Biochemist: The target is an OmpA family protein from a Rhodocyclaceae bacterium: MKFGTPIALLFASLLAACATSGPAPEAAPEPAPAPAASPAAETAPPAPAEPELSGELRTLLAESGAQLADGPDGSVRMTLAGSIAFASGSRSVSEPAQPILNRIADGLLEHPGWRVVVEGHTDSVGRELFNQELSLKRAQSVRDYLVARGLDAGKVDAEGRGEHAPIADNATAKGRAANRRIEIIITPAAD

The starting minibinder is: DSRGRLRRLRRQVEEALRDPARDAREADDSGEDGAALRQLREGTDVRAPARRALRYVERSRRELQ

Modelled complex:
């Protein structure tokens, strides 16, 4: 098998260069800052009841042992340090992580109306290609654990972000430890 | 910036596919995840992770638009 040939076909499809003449992305007029940001504009429609996770679910999640922060659109972001989530050098869910994940899963089972994305994150040491892959495999392990606890597989996804979403400075050991993490993002959903 | 990181990842994937043996020799396994990274390289044809990385690049590029 010759290595050089299949790559060109793969990259051509990646570019999606088949877009021939879509609407021109003409120079946007200066985007006006929303001058009607003033709440005096009566035409601001009343917000429908926005989706939120129940207060009881949020309390259960806050007591799980993972760090909890609010996210956009009523979402909740649960963070586990990689040193807690996985044994050193491993992709498998660690024993210390299991009770934390059990409590998250139990809360989710008791209070439906969500979707979950598990994100894996690494620090910047090593090759980006394999950091991307490691983060995906770790996220899949956590997703699989949650599904084995009873969550609907169709409502739990896994993503690897590799080193591309750092939350701290990769130049320091403390920052790298913070970047090595799992995030479980729980979003209210109609289904 | 995020676009620059995505272009570098694509280039790294392309280089690794062109010369996998050199790419493996130059791997940096010194960090906390070094053993896991080594295990992935030893257990995996580089083509599968490469395809997943390219899909990640394309999805992330669309999200930046």
């Amino acid at each position: 098998m010759k290595f050089g040939t299949p790559i060109a076909l793969l990259f051509a499809s990646l570019l999606a260069a088949c877009a021939t003449s879509g609407p021109a992305p003409e120079a946007a007029p200066e985007p006006a800052p929303a001058p009607a940001a003033s709440p005096a504009a009566e035409t601001a429609p009343p917000a429908p009841a926005e989706p939120e996770l129940s207060g009881e679910l949020r309390t259960l999640l806050a007591e799980s042992g993972a760090q909890l922060a609010d996210g956009p659109d009523g979402s909740v972001r649960m963070t586990l340090a990689g040193s807690i989530a996985f044994a050193s050098g491993s992709r498998s869910v660690s024993e210390p992580a299991q009770p934390i994940l059990n409590r998250i899963a139990d809360g989710l089972l008791e209070h439906p109306g969500w979707r979950v994305v598990v994100e894996g994150h690494t620090d910047s040491v090593g090759r980006e290609l394999f950091n991307q892959e490691l983060s995906l495999k770790r996220a899949q392990s956590v997703r699989d654990y949650l599904v084995a606890r009873g969550l609907d597989a169709g409502k739990v996804d896994a993503e690897g972000r590799g080193e591309h979403a750092p939350i701290a400075d990769n130049a320091t050991a403390k920052g790298r430890a913070a970047n090595r993490r799992i995030e479980i993002i729980i979003t209210p959903a109609a289904d | 910036d995020s676009r620059g990181r995505l272009r570098r990842l694509r280039r790294q994937v392309e280089e690794a596919l062109r010369d996998p043996a050199r790419d493996a020799r130059e791997a940096d396994d010194s960090g906390e995840d070094g053993a896991a990274l080594r295990q992935l390289r030893e257990g995996t044809d580089v083509r599968a992770p490469a395809r997943r990385a390219l899909r990640y690049v394309e999805r992330s590029r669309r999200e930046l638009q």

Structural biologist: Every structure and every verdict on binding here comes from computation, not from experiment.

Biochemist: With the starting binder as the template, what do the swaps L40W and E58Y do?

Structural biologist: Binder Leu40, in helix 3, rests against target Arg91, Phe130, Glu133 and Leu134; Glu58, in helix 4, has no consistent partner. The design ranks far worse and cannot be placed reliably. Tryptophan may be too bulky, though the two swaps aren't separated.

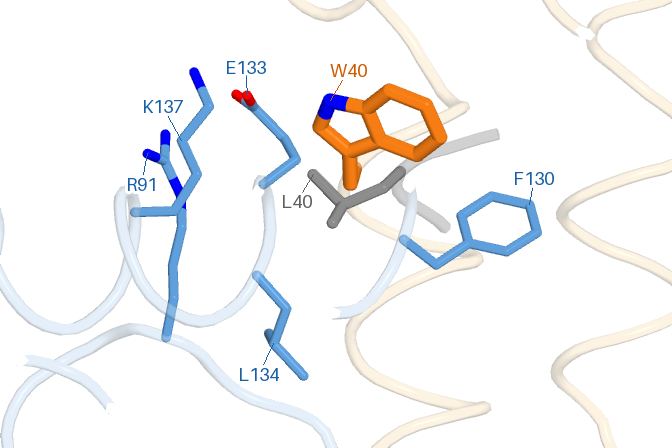
L40W beside target Arg91, Phe130, Glu133, Leu134 and Lys137, with the old side chain gray, the new one orange and target residues blue. The close-ups each come from a single predicted structure, whose polar contacts are dashed; the text follows the consensus of the predictions, so the two can differ.

Biochemist: What about R41V, next door?

Structural biologist: Binder Arg41 lies against target Phe130. Valine brings a large predicted loss, leaving the binding mode uncertain. It is probably too short to cover the ring as arginine does.

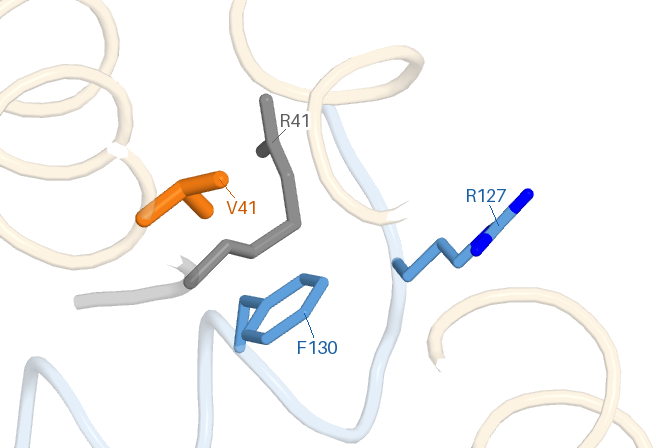
R41V with target Arg127 and Phe130.

Biochemist: And S2E, in helix 1?

Structural biologist: Binder Ser2 makes no lasting contact with the target. The design ranks worse, and no dependable complex emerges. The contacts don't explain why.

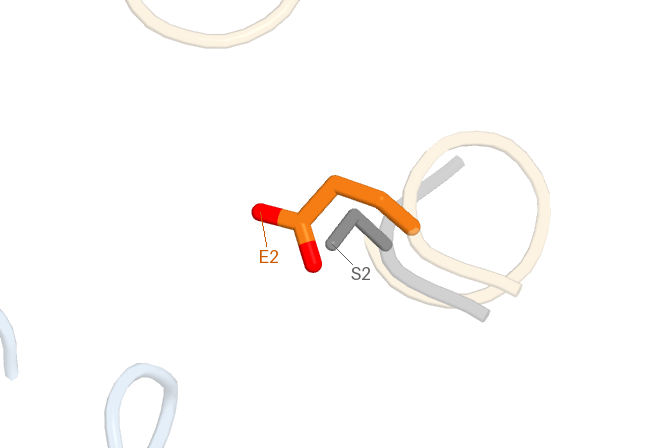
S2E overlaid on the template's pose, with no target residue near enough to draw.

Biochemist: How does L40Y fare?

Structural biologist: This replaces the leucine nestled among target Arg91, Phe130, Glu133 and Leu134. It is far inferior by the score, with no settled placement. Since this swap comes alone, it suggests that a broad aromatic ring fits that space poorly.

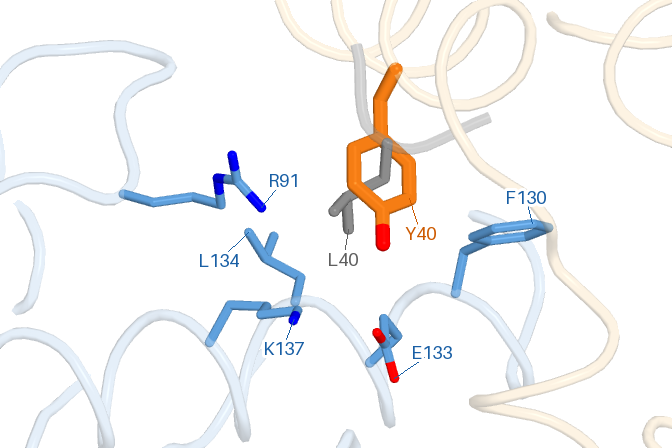
L40Y overlaid on the template's pose, with target Arg91, Phe130, Glu133, Leu134 and Lys137.

Biochemist: And proline there, L40P?

Structural biologist: The same leucine goes, and the predicted loss is again large. The docking is unclear, but proline likely both shrinks the nonpolar surface and disturbs helix 3, as it cannot donate a backbone hydrogen bond.

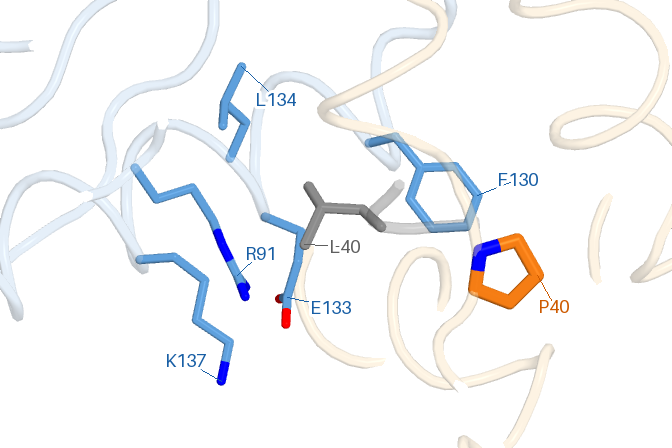
L40P superimposed on the template's pose, near target Arg91, Phe130, Glu133, Leu134 and Lys137.

Biochemist: What happens with L37K?

Structural biologist: Binder Leu37, also in helix 3, meets target Phe130, Asn131 and Leu134. Lysine ranks far worse and yields no trustworthy arrangement. Burying a charge against that largely hydrophobic patch is probably costly.

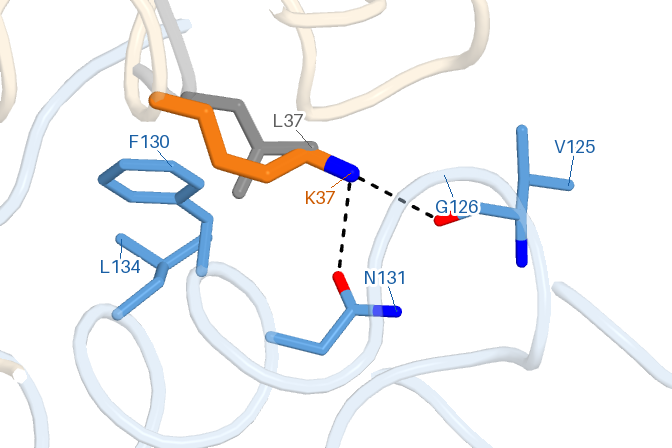
L37K with target Val125, Gly126, Phe130, Asn131 and Leu134.

Biochemist: Suppose L37P comes with E58D?

Structural biologist: Binder Leu37 covers that same patch, while Glu58 has no regular contact. The pair is far inferior by the score, and its position on the target is unresolved. Proline in a helix is the likelier culprit, but neither swap is isolated.

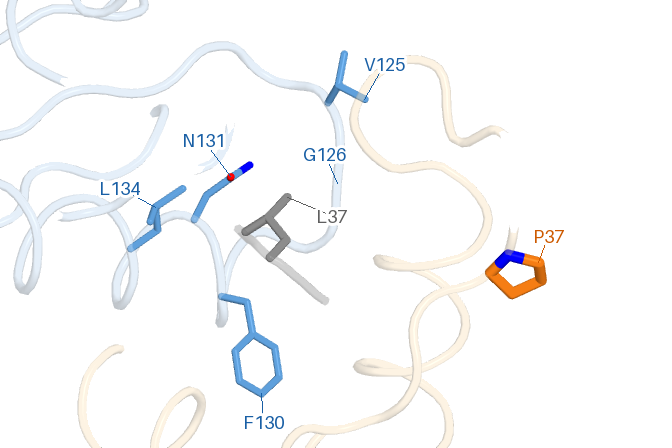
L37P laid over the template's pose, with target Val125, Gly126, Phe130, Asn131 and Leu134.

Biochemist: What does R52P do in helix 4?

Structural biologist: Binder Arg52 forms a salt bridge with target Glu133, though it also sits near the positive Lys137. The design ranks far worse, without a credible docking. Losing the bridge and straining the helix presumably outweigh any relief from repulsion.

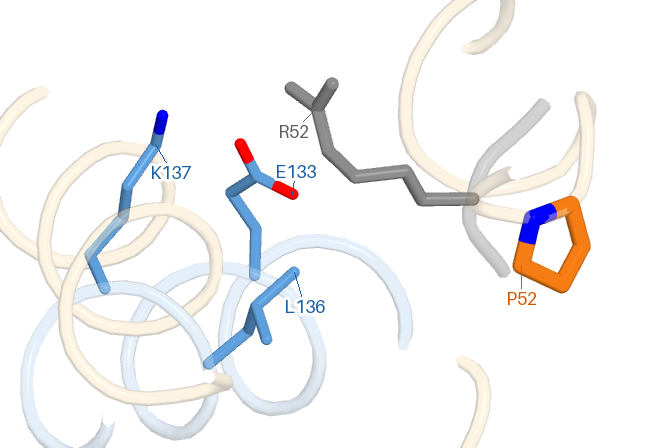
R52P overlaid on the template's pose, beside target Glu133, Leu136 and Lys137.

Biochemist: How about D33N?

Structural biologist: Asp33, in a binder loop, touches target Leu134 and pairs with Arg138. The result is a large predicted loss, with no clear binding mode. Asparagine is similar in size but neutral, which points to the negative charge as the important feature.

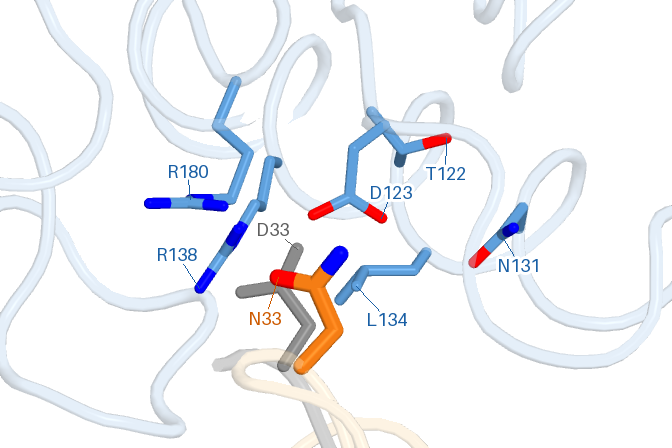
D33N among target Thr122, Asp123, Asn131, Leu134, Arg138 and Arg180.

Biochemist: And P49I together with R61V?

Structural biologist: Both are in binder helix 4, where Pro49 contacts target Phe130 and Glu133, and Arg61 has no stable partner. This design ranks far better and becomes the template. Ile49 keeps those contacts and adds target Leu129; Val61 stays uninvolved, and binder Tyr56 stops leaning on target Arg161. Isoleucine plausibly fills the hydrophobic patch more fully and steadies the helix, though the credit belongs to the pair.

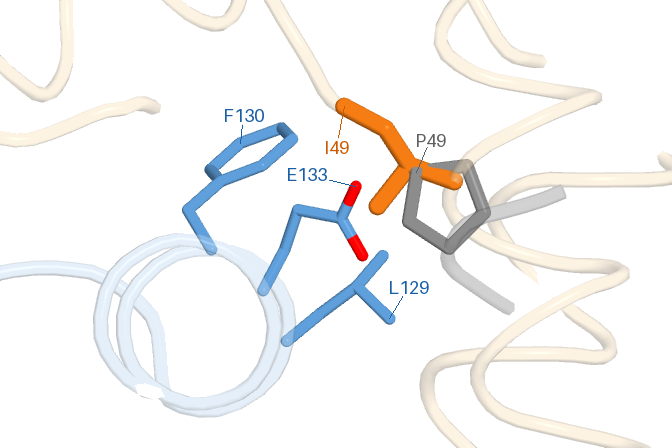
P49I with target Leu129, Phe130 and Glu133.

Biochemist: From there, what about D28N with I49L?

Structural biologist: Asp28, in a binder loop, only grazes target Val125 and Gly126, while Ile49 sits against Leu129, Phe130 and Glu133. The design is far inferior by the score. Both new residues keep the same neighbors, so the contacts offer no explanation. Isoleucine's branching or aspartate's charge could matter.

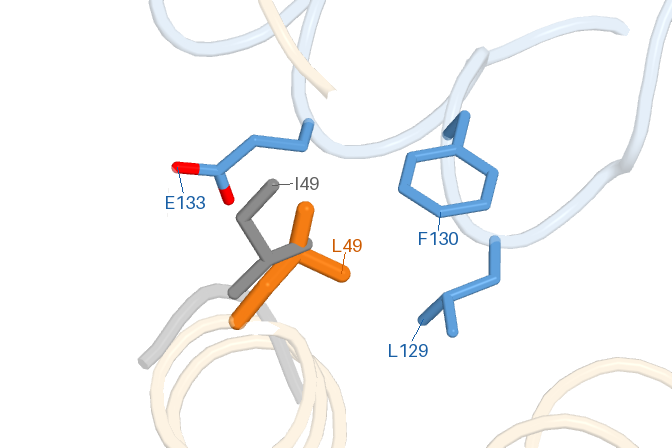
I49L with target Leu129, Phe130 and Glu133.

Biochemist: What comes of L9S, in helix 1?

Structural biologist: In this template, binder Leu9 presses against target Leu129 and Gln132. Serine ranks worse. It merely brushes target Glu128 and His164, although binder Tyr56 gains a hydrogen bond to target Arg161. A small polar side chain probably leaves Leu129 poorly covered.

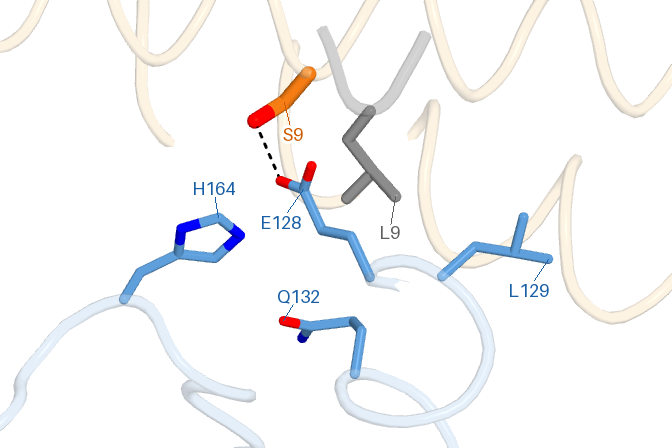
L9S near target Glu128, Leu129, Gln132 and His164.

Biochemist: And Q12L combined with R41F?

Structural biologist: Binder Gln12, in helix 1, lies against target Glu128 and hydrogen-bonds to it and to the Leu129 backbone; Arg41 rests on target Phe130. The predicted loss is large and the placement uncertain. Leucine's side chain cannot make those hydrogen bonds, and phenylalanine may be a poor substitute for arginine, so either could be responsible.

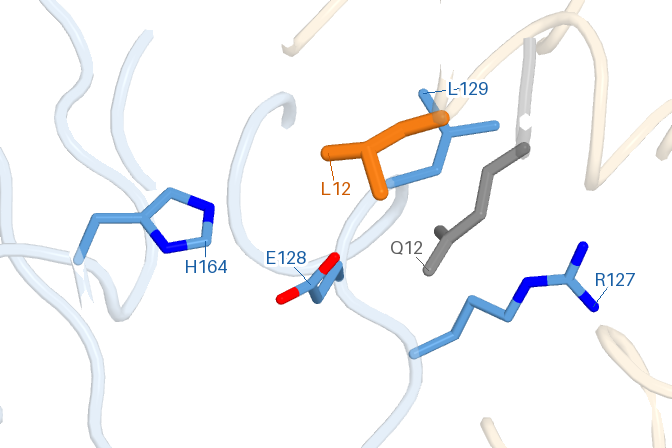
Q12L with target Arg127, Glu128, Leu129 and His164.

Biochemist: What does R41L do by itself?

Structural biologist: It replaces the arginine over target Phe130, and ranks far worse, with no convincing complex. Valine, leucine and, in a pair, phenylalanine all fall short, so hydrophobicity seems insufficient here. Arginine's reach, or its charge attracting the aromatic ring, may be what counts.

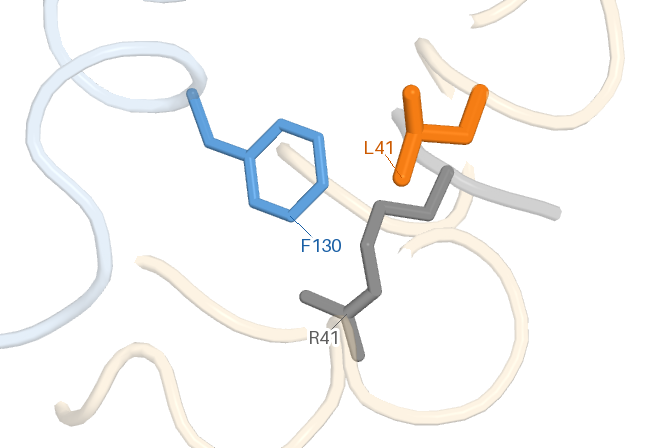
R41L beside target Phe130.

Biochemist: How does R5Y turn out?

Structural biologist: Binder Arg5, in helix 1, touches target His164 and lies near the similarly charged Arg161. Tyrosine is far superior by the score and joins the template. It fits against target Glu128, Glu163 and His164 and hydrogen-bonds to Gln132. Binder Ser2 and Leu6 now engage His164 too, and binder Glu26 forms a salt bridge with target Arg127. Removing repulsion while adding a ring with a polar tip likely seats helix 1 better.

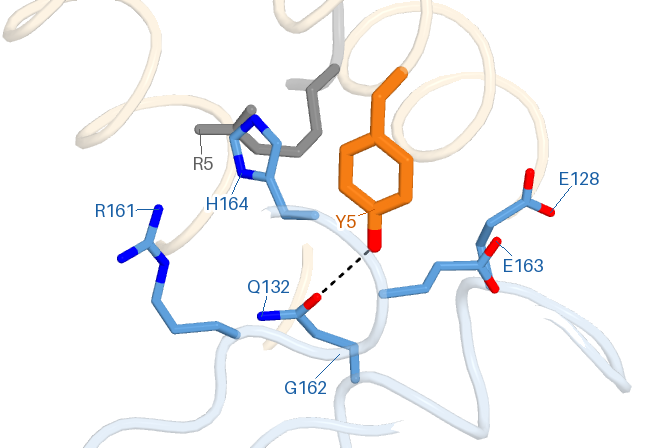
R5Y among target Glu128, Gln132, Arg161, Gly162, Glu163 and His164.

Biochemist: What about D23V, in helix 2?

Structural biologist: Binder Asp23 makes a salt bridge with target Arg127 and touches Phe130. The swap is a predicted gain and is carried forward. Val23 keeps the Phe130 contact, binder Ala27 joins it, and binder Asp28 settles against target Gly126. Both the original bridge and Glu26's bridge to Arg127 disappear, so nonpolar cover around Phe130 seems worth more than those charge pairs.

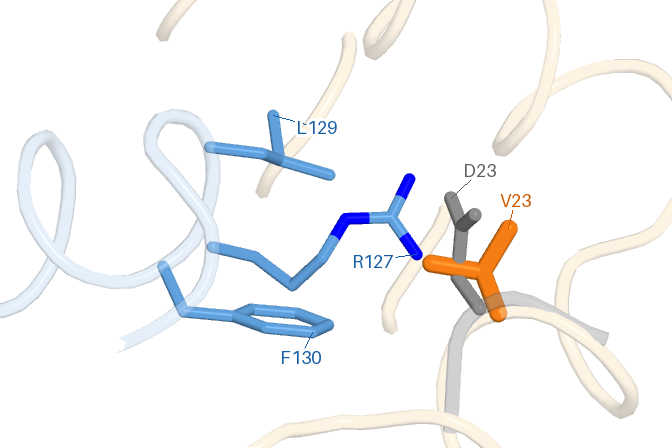
D23V with target Arg127, Leu129 and Phe130.

Biochemist: Which design is best overall?

Structural biologist: The one carrying R5Y, D23V, P49I and R61V, which ranks far better than the start and has a confidently predicted interface: DSRGYLRRLRRQVEEALRDPARVAREADDSGEDGAALRQLREGTDVRAIARRALRYVERSVRELQ

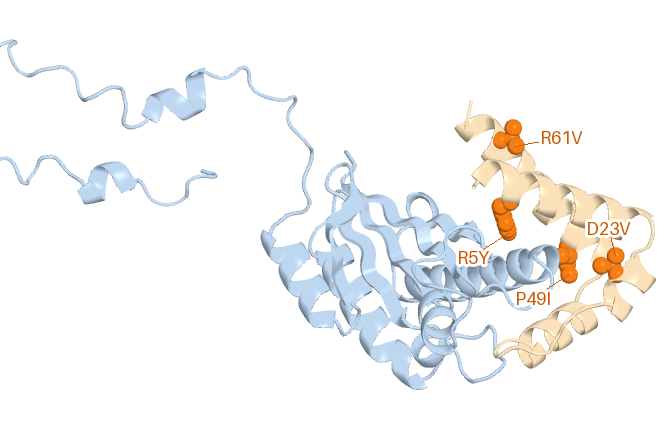
The final complex, with the target pale blue, the binder pale orange and side chains that differ from the start as orange spheres.

Biochemist: So what does this target want from a binder?

Structural biologist: The predictions favor aliphatic side chains around target Leu129, Phe130 and Leu134, supplied by binder Leu9, Val23, Leu37, Leu40, Val46 and Ile49, with Arg41 also lying against Phe130. Near target His164 and Arg161, they prefer tyrosine to arginine at binder position 5.

Around that core, they favor matched polar partners: binder Asp33 with target Arg138, Arg52 with target Glu133, and Gln12 with target Glu128 and the Leu129 backbone. The case is clearest for Asp33, and not every salt bridge needs keeping, as position 23 shows.

They argue against proline in the contacting helices, large aromatics at binder position 40, lysine at 37, serine at 9, a neutral amide at 33, and nonpolar replacements for Arg41.